The binder covers a largely helical patch of a hemerythrin-like domain-containing protein from Actinomycetes, where nonpolar side chains lie among polar and acidic ones. It is a 65-residue minibinder that presents its first and third helices to this surface. All the structures and binding verdicts here come from computation, and none from measurement.

Target sequence: MCEYCGCRSIDLIGRFSEEHYSVVDRLGDFGRAVATGDLDKVGHSGTELANLLWPHTKAEEAGLFHEMRKDPDFAPTIDSLCDEHASLDEQLERIIDGDLAEYPAFERALRNHIDHEENGLFPAAAVGIDGPTWETINQLTHDFDHAEGIDHSHDGQHGEGLGERAHPTPHHP

Starting binder: SEEENKEFLRALRKITKKLIKKFLEKHGGKGDSEKVRRLRKLLDQDDIDDEKFQEIIRAFRELIA

The predicted pose of the binder on its target:
Amino acid sequence: MCEYCGCRSIDLIGRFSEEHYSVVDRLGDFGRAVATGDLDKVGHSGTELANLLWPHTKAEEAGLFHEMRKDPDFAPTIDSLCDEHASLDEQLERIIDGDLAEYPAFERALRNHIDHEENGLFPAAAVGIDGPTWETINQLTHDFDHAEGIDHSHDGQHGEGLGERAHPTPHHP
Amino acid sequence: SEEENKEFLRALRKITKKLIKKFLEKHGGKGDSEKVRRLRKLLDQDDIDDEKFQEIIRAFRELIA
Repeated sequence: MCEYCGCRSIDLIGRFSEEHYSVVDRLGDFGRAVATGDLDKVGHSGTELANLLWPHTKAEEAGLFHEMRKDPDFAPTIDSLCDEHASLDEQLERIIDGDLAEYPAFERALRNHIDHEENGLFPAAAVGIDGPTWETINQLTHDFDHAEGIDHSHDGQHGEGLGERAHPTPHHP
Repeated sequence: SEEENKEFLRALRKITKKLIKKFLEKHGGKGDSEKVRRLRKLLDQDDIDDEKFQEIIRAFRELIA
């Protein structure tokens, strides 16, 4: 019998899953921009995708991955997912920089990564993480969100279910 | 690749099933005996596809609700 109240921990998985929908929507916009061959459109759309993807993947790493990596059964899988995050960031940068032929491989990699989380990791987390650990995960995720100025309210007008950044992006146009 | 994606999911699902079995070893005598029996039957399956895995997760979450 589960003594843990999992409402907040379920909300975090729900948040990350909802963020996946937003990322996939932006991926579609990015793909349409790539199809035009217009490098200004690709740069704009790719940057919008990066601005959704980076806060999402870093929030996952700050709490959920950090805590799950402590279990030796999960550590290799978590390391693989972190490698996927890094590889996706690098591919996206190259496409934004003009390597448009990489888009089909990037799309496949991003969709596969989301599948790994939705159909593999999130069920494992829902089964394997106890209440005190969920409290730690939620706090670490909250701390990351606040350090980056992210508001994860679902009724926000910007970013549909994603947080609002308070500080500027790391690059200058 | 599609094969690498399937292998990733299989590995993670094997770990998840192991965790459910450990839970049942520790707590299975205290839960609803019908729900426990159903979950054990689902866990005995080999070659779990997406639908079967989701059924296992749903059955587990119903047990601990």

Each mutant is built on the incumbent, the highest-ranking design up to that point, and compared with it. Substitutions always refer to the binder.

What happens when the first helix of the starting design receives I15V+L19E? Predicted binding is reduced. The binder's Val15 still meets the target's Asp73 and Phe74, as isoleucine did. Glu19 keeps leucine's contact with Phe74 and adds Gly128, but brings a negative charge close to the target's Asp71 and Asp73. Repulsion is a plausible cause, although the binder's Arg13 also loses its hydrogen bond to the backbone of the target's Asn119. The starting design stays.

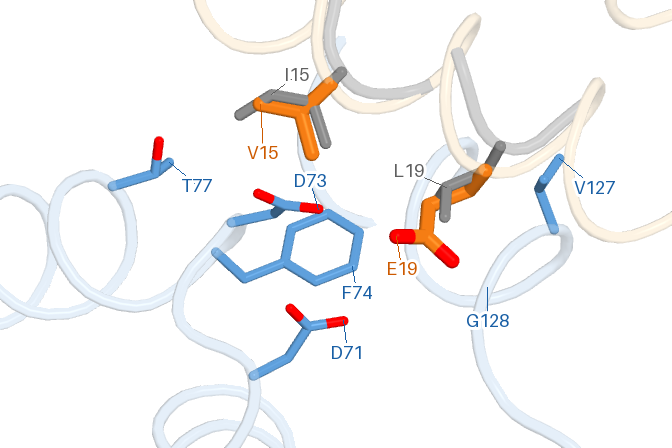
I15V+L19E near the target's Asp71, Asp73 and Phe74, with old side chains in gray, new ones in orange and target residues in blue. Dashes in these pictures mark polar contacts in a single prediction; a bond that most other predictions lack is treated as absent in the text.

How does F8S+F60I+R61F fare? It ranks far worse and is discarded. In the incumbent, the binder's Phe8 lies against the target's Thr77, Leu81 and His116, Phe60 covers the target's Val127, and Arg61 grazes its Ile10. The mutant cannot be placed reliably, so its contacts are unknown. Giving up two interface rings probably costs nonpolar burial, especially where a small, polar serine takes over.

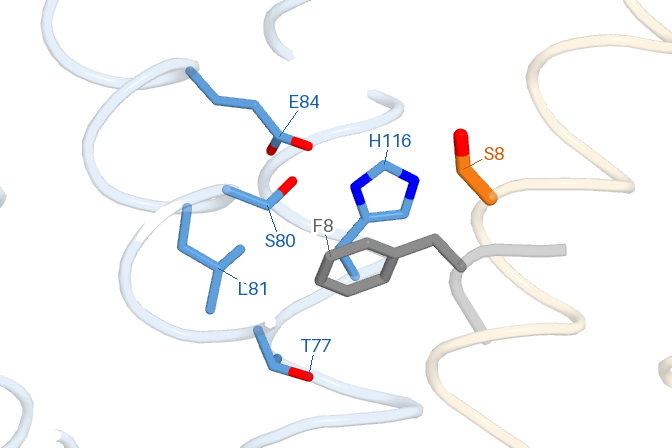
F8S beside the target's Thr77, Leu81 and His116.

And if three phenylalanines become tyrosines, in F8Y+F53Y+F60Y? This is predicted to impair binding severely, and the incumbent stands. Again no trustworthy arrangement emerges. The original rings meet the target around Leu81, at Pro123 and at Val127, respectively. Tyrosine adds a hydroxyl that needs room and a partner or water, and at least one site may fail to provide these.

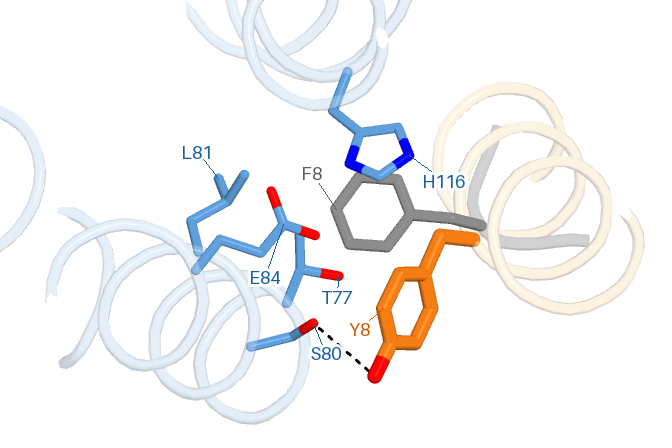
F8Y with the target's Thr77, Ser80, Leu81 and His116.

What about L12I+K41A, in the first and second helices? Predicted binding is improved, and this mutant becomes the incumbent. The binder's Ile12 occupies leucine's nonpolar site among the target's Phe74, Gly120, Leu121 and Ala124, though it loses Thr77 in this model. Position 41 has no lasting contact with the target as lysine or alanine. Isoleucine's branching may fit better, or alanine may favor the binder's helix, but the contacts do not explain the gain.

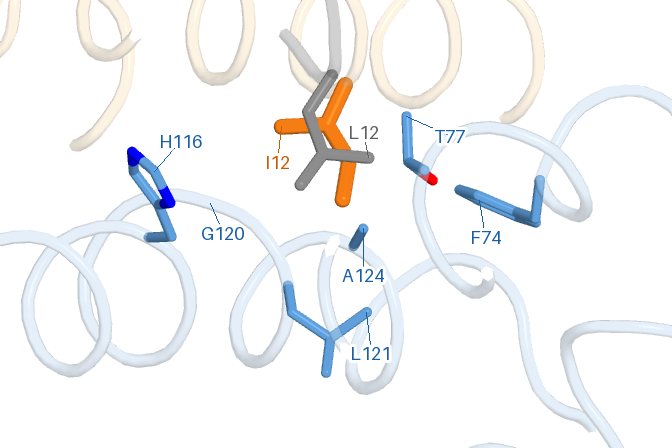
L12I among the target's Phe74, Gly120, Leu121 and Ala124.

Where does L9G+I15R+K18G leave us? The mutant is predicted to bind far more weakly and is dropped. It has no dependable binding geometry. The incumbent's Leu9 rests against the target's His116 and Asn119, Ile15 against Asp73 and Phe74, and Lys18 forms a salt bridge with Asp73. Glycine removes two of those side chains and tends to loosen helices, which arginine at position 15 evidently cannot make up for.

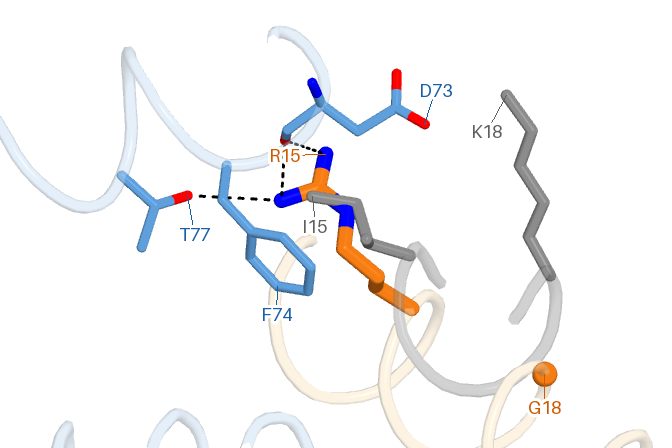
I15R+K18G facing the target's Asp73, Phe74 and Thr77.

What follows from R61Y+I64Q, near the binder's C terminus? Predicted binding is essentially unchanged, so the incumbent is kept. Arg61 meets the target's Ile10, whereas Tyr61 only brushes its Gly6, and Gln64 gives up isoleucine's faint contact with the target's Tyr4. These positions appear peripheral. The binder's Asn5 also loses its hydrogen bond to the target's Asp115, with no evident penalty.

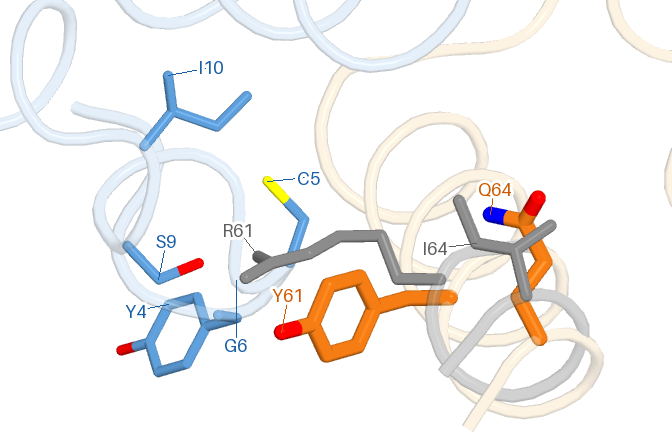
R61Y+I64Q near the target's Tyr4, Gly6 and Ile10.

Now take N5Q+I20M: what does it do? It is predicted to destabilize the complex and is set aside. The binder's Asn5 touches the target's Asn112 and hydrogen-bonds to Asp115 and His116. Glutamine, one carbon longer, keeps the first two partners but loses the bond to His116. Met20 meets the target's Val127 just as isoleucine did. The missing bond is the visible suspect, though methionine may contribute.

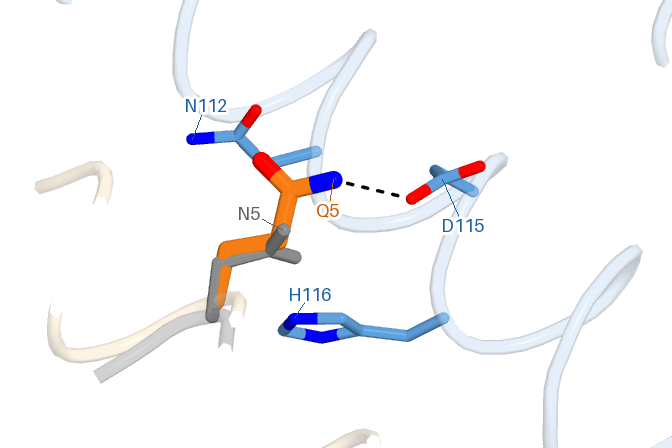
N5Q beside the target's Asn112, Asp115 and His116.

How does F8H+R13Y+Q54S compare? Predicted binding is sharply reduced, and nothing carries forward. The model gives no reliable placement. Histidine is smaller and more polar than the binder's Phe8, which spans the target's Thr77, Ser80, Leu81 and His116. Tyrosine removes the arginine that bonds to the backbone of the target's Asn119. Either could matter more than replacing Gln54, which only skims Asn119.

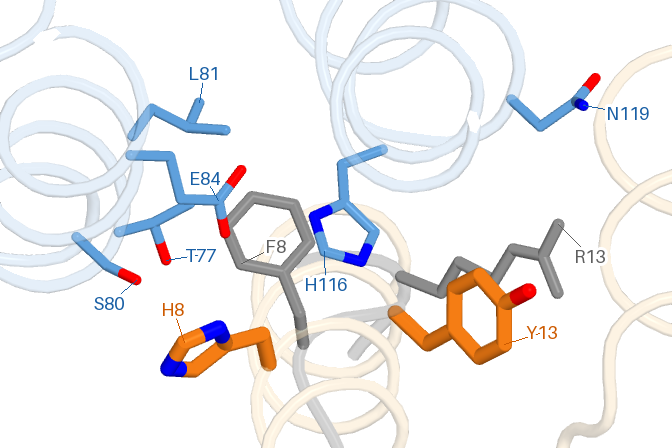
F8H+R13Y with the target's Thr77, Leu81, His116 and Asn119.

What should we expect of N5S+F60Y+R61N? This mutant ranks better and takes over as the incumbent. The binder's Ser5 lets go of the target's Asn112 and Asp115, but nestles against His116 and keeps the hydrogen bond to it. Tyr60 preserves the contact with the target's Val127, while Asn61 leaves the interface. No single substitution can claim the gain. Still, the His116 bond seems to matter more than the Asp115 bond, and the earlier triple-tyrosine result now points toward positions 8 or 53.

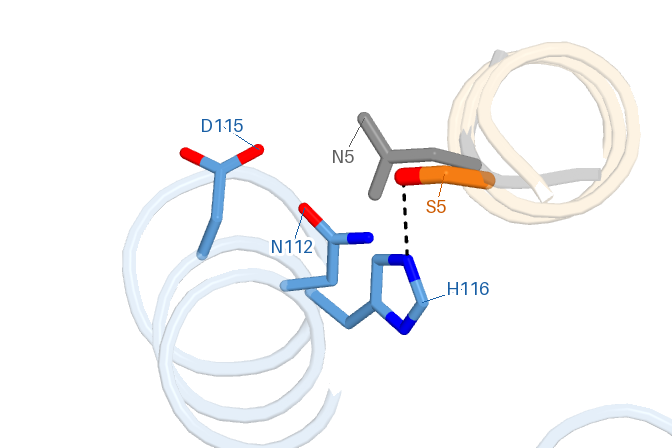
N5S next to the target's Asn112, Asp115 and His116.

What comes of L9Q+R13K+L19R, all in the first helix? It is predicted to bind more weakly, so the incumbent remains. The binder's Gln9 exchanges leucine's contact with the target's His116 for hydrogen bonding to Asp115. Lys13 hardly reaches the target's Asn119 and loses arginine's backbone bond. Arg19 forms salt bridges with the target's Asp71 and Asp73 but abandons Phe74. The new polar interactions apparently do not repay what is lost, perhaps because those groups must first shed water.

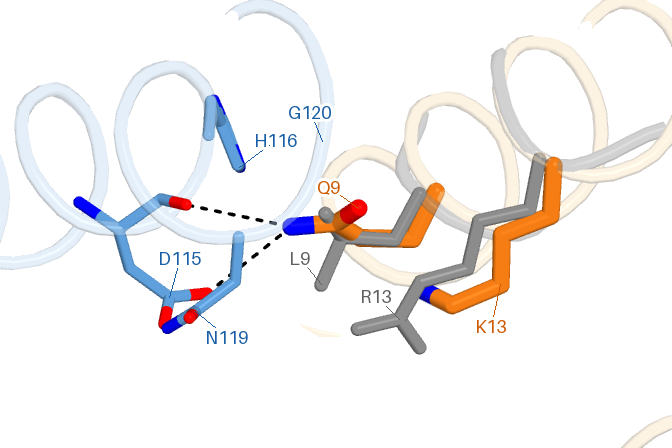
L9Q+R13K near the target's Asp115, His116 and Asn119.

And F8L+L19Y+I64K? Predicted binding is reduced, and these substitutions are left behind. The binder's Leu8 touches the same target residues as phenylalanine. Tyr19 keeps the target's Phe74, adds Gly128 and hydrogen-bonds to Asp71, while Lys64 just grazes its Ala126. However, the binder's Ile12 loses the target's Leu121 and Ala124. A smaller residue at 8 or a bulkier one at 19 may alter how the helix sits.

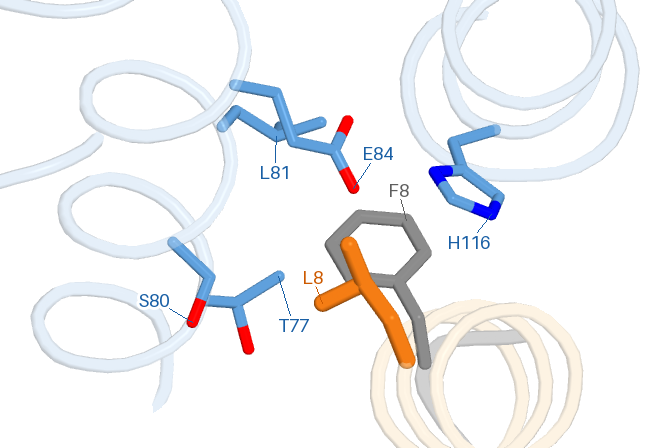
F8L against the target's Thr77, Ser80, Leu81 and His116.

What is the effect of G29E+D50Q? The mutant ranks about level with the incumbent, which stays. Position 29 makes no steady contact before or after. The binder's Gln50 gains a hydrogen bond to the backbone of the target's Asn119, which aspartate lacked, but Arg13 loses its own bond to that backbone. The result looks like an even exchange of partners.

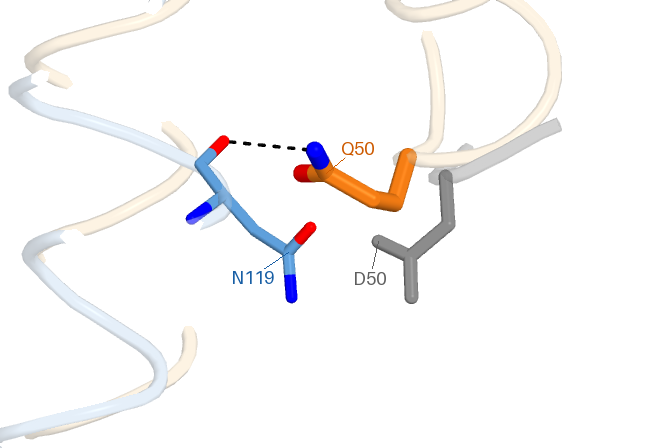
D50Q beside the target's Asn119.

How about L19K+I57M+I64L, spread over both interface helices? It is predicted to bind more tightly and becomes the incumbent. The binder's Lys19 forms salt bridges with the target's Asp71 and Asp73 while keeping leucine's contact with Phe74. Its charged tip and hydrocarbon stem suit this mixed site, where glutamate had the opposite charge and arginine lost the ring. Flexible Met57 extends isoleucine's contact with the target's Pro123 to Cys5 and Val127, and the binder's Arg58 now meets the target's Tyr4. Leu64 stays clear of the interface. Lysine and methionine are both plausible contributors, but neither is tested alone.

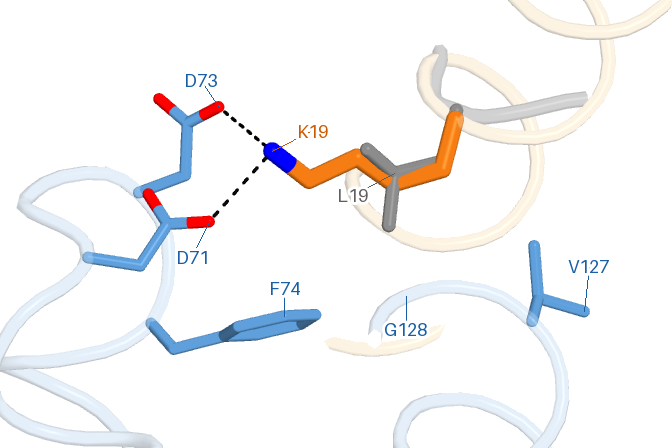
L19K with the target's Asp71, Asp73 and Phe74.

What does F8N+I15A+F53Y bring? Predicted binding falls steeply, and the mutant is rejected. The binder's Asn8 replaces phenylalanine's broad contact with a hydrogen bond to the target's Ser80, and Ser5 loses its hold on the target's His116. Ala15 still meets the target's Asp73 and Phe74, with less side chain to offer. Tyr53 only skims its Asn119 and Pro123, where phenylalanine sat firmly on the proline. Lost nonpolar coverage is the likely common thread.

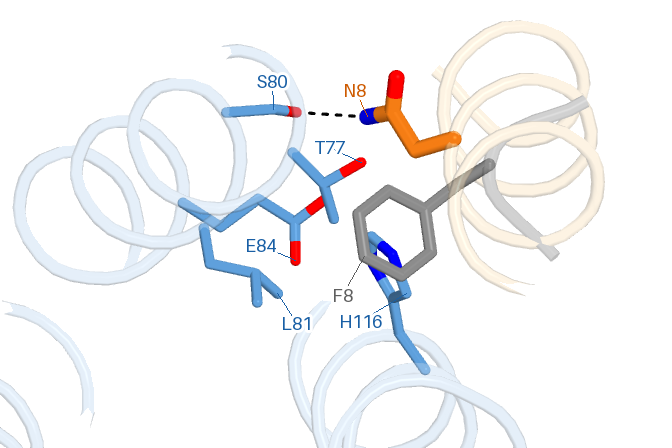
F8N near the target's Thr77, Ser80, Leu81 and His116.

Turn to the third helix: how does F53N+Q54P+Y60N rank? Far worse than the incumbent, which is retained. The binder shifts on the target, and none of the new residues makes a steady contact. The rings against the target's Pro123 and Val127 are gone, as are Gln54's light touches. The binder's Met57 also loses Val127, and Arg58 loses the target's Tyr4. Asparagine is a poor stand-in for a ring, and proline may distort the helix.

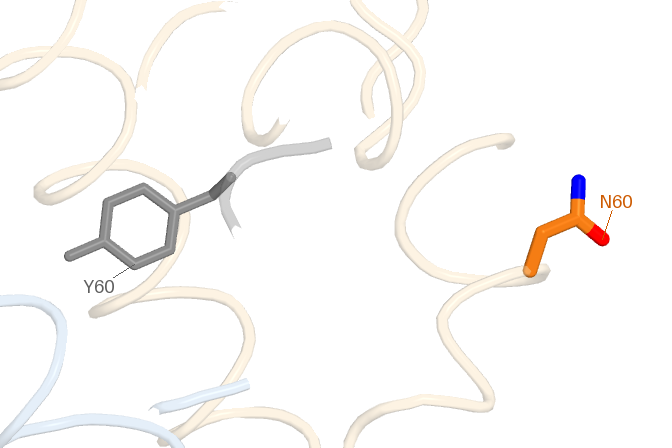
Y60N, with the old binder laid onto the new pose and no target residue close enough to be drawn.

What do we get from S5P+F8S+T16I? It is predicted to destabilize the complex greatly and is not adopted. The binder's Pro5 touches the target's Asn112 but cannot donate serine's hydrogen bond to His116. Ser8 merely brushes the target's Ser80 and His116, leaving Thr77 and Leu81. Ile16 keeps threonine's contact with the target's Ala124 but trades Val127 for Pro123. The losses around His116 seem the likeliest cause.

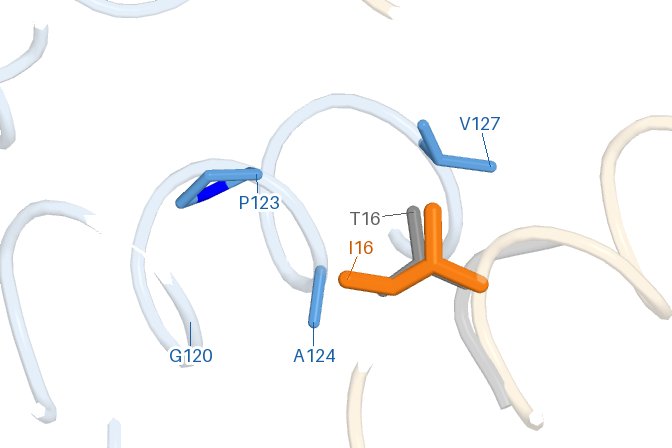
T16I among the target's Gly120, Pro123, Ala124 and Val127.

And what of S5L+L9V+T16D? Predicted binding is greatly reduced, and the incumbent holds. No credible complex is obtained. Leucine cannot make the side-chain hydrogen bond from the binder's Ser5 to the target's His116, and valine shortens the residue that meets His116 and Asn119. Aspartate puts a charge where the binder's Thr16 faces the target's nonpolar Ala124 and Val127. Any of these could be responsible.

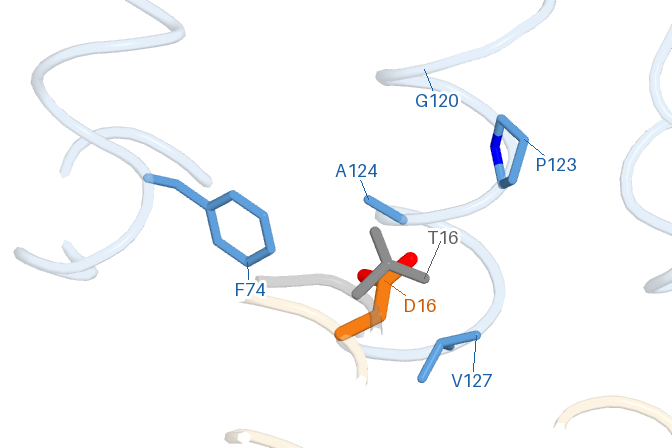
T16D near the target's Pro123, Ala124 and Val127.

The best design overall is therefore the incumbent carrying N5S+L12I+L19K+K41A+I57M+F60Y+R61N+I64L. It ranks far better than the start, and its interface is predicted with confidence.

Final binder: SEEESKEFLRAIRKITKKKIKKFLEKHGGKGDSEKVRRLRALLDQDDIDDEKFQEIMRAYNELLA

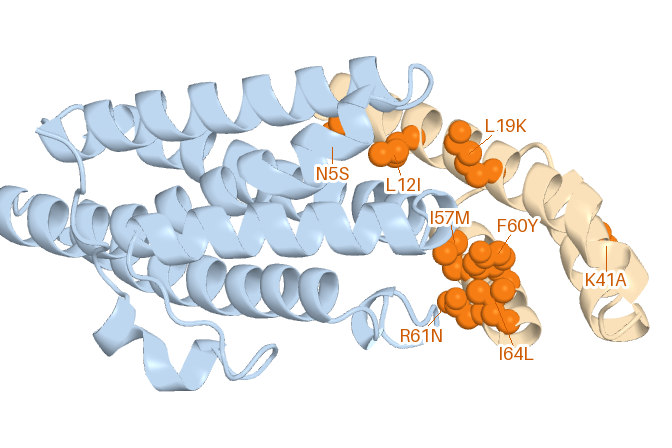
The whole final complex, with the target in pale blue, the binder in pale orange and the side chains that differ from the start as orange spheres.

So what does this target want? The predictions favor a first helix with phenylalanine at 8 over the target's Thr77, Ser80, Leu81 and His116, leucine at 9, isoleucine at 12 against Gly120, Leu121 and Ala124, and isoleucine at 15 beside Phe74. Every mutant replacing Phe8 ranks lower, although each carries other substitutions too. Thr16 and Ile20 offer uncharged side chains to the target's Val127. Around this core, the predictions favor a short polar residue at 5 bonding to the target's His116, a hydrogen-bond donor such as Arg13 for the Asn119 backbone, and lysines at 18 and 19 facing the Asp71 and Asp73 patch, with position 19 still touching Phe74.

On the third helix, they favor phenylalanine at 53, methionine at 57 and an aromatic ring at 60 to cover the target's Pro123 and Val127, while 61 and 64 appear tolerant. They argue against acidic residues at 16 or 19, against glycine or proline along the binding face, and against trading broad nonpolar contact for an isolated hydrogen bond.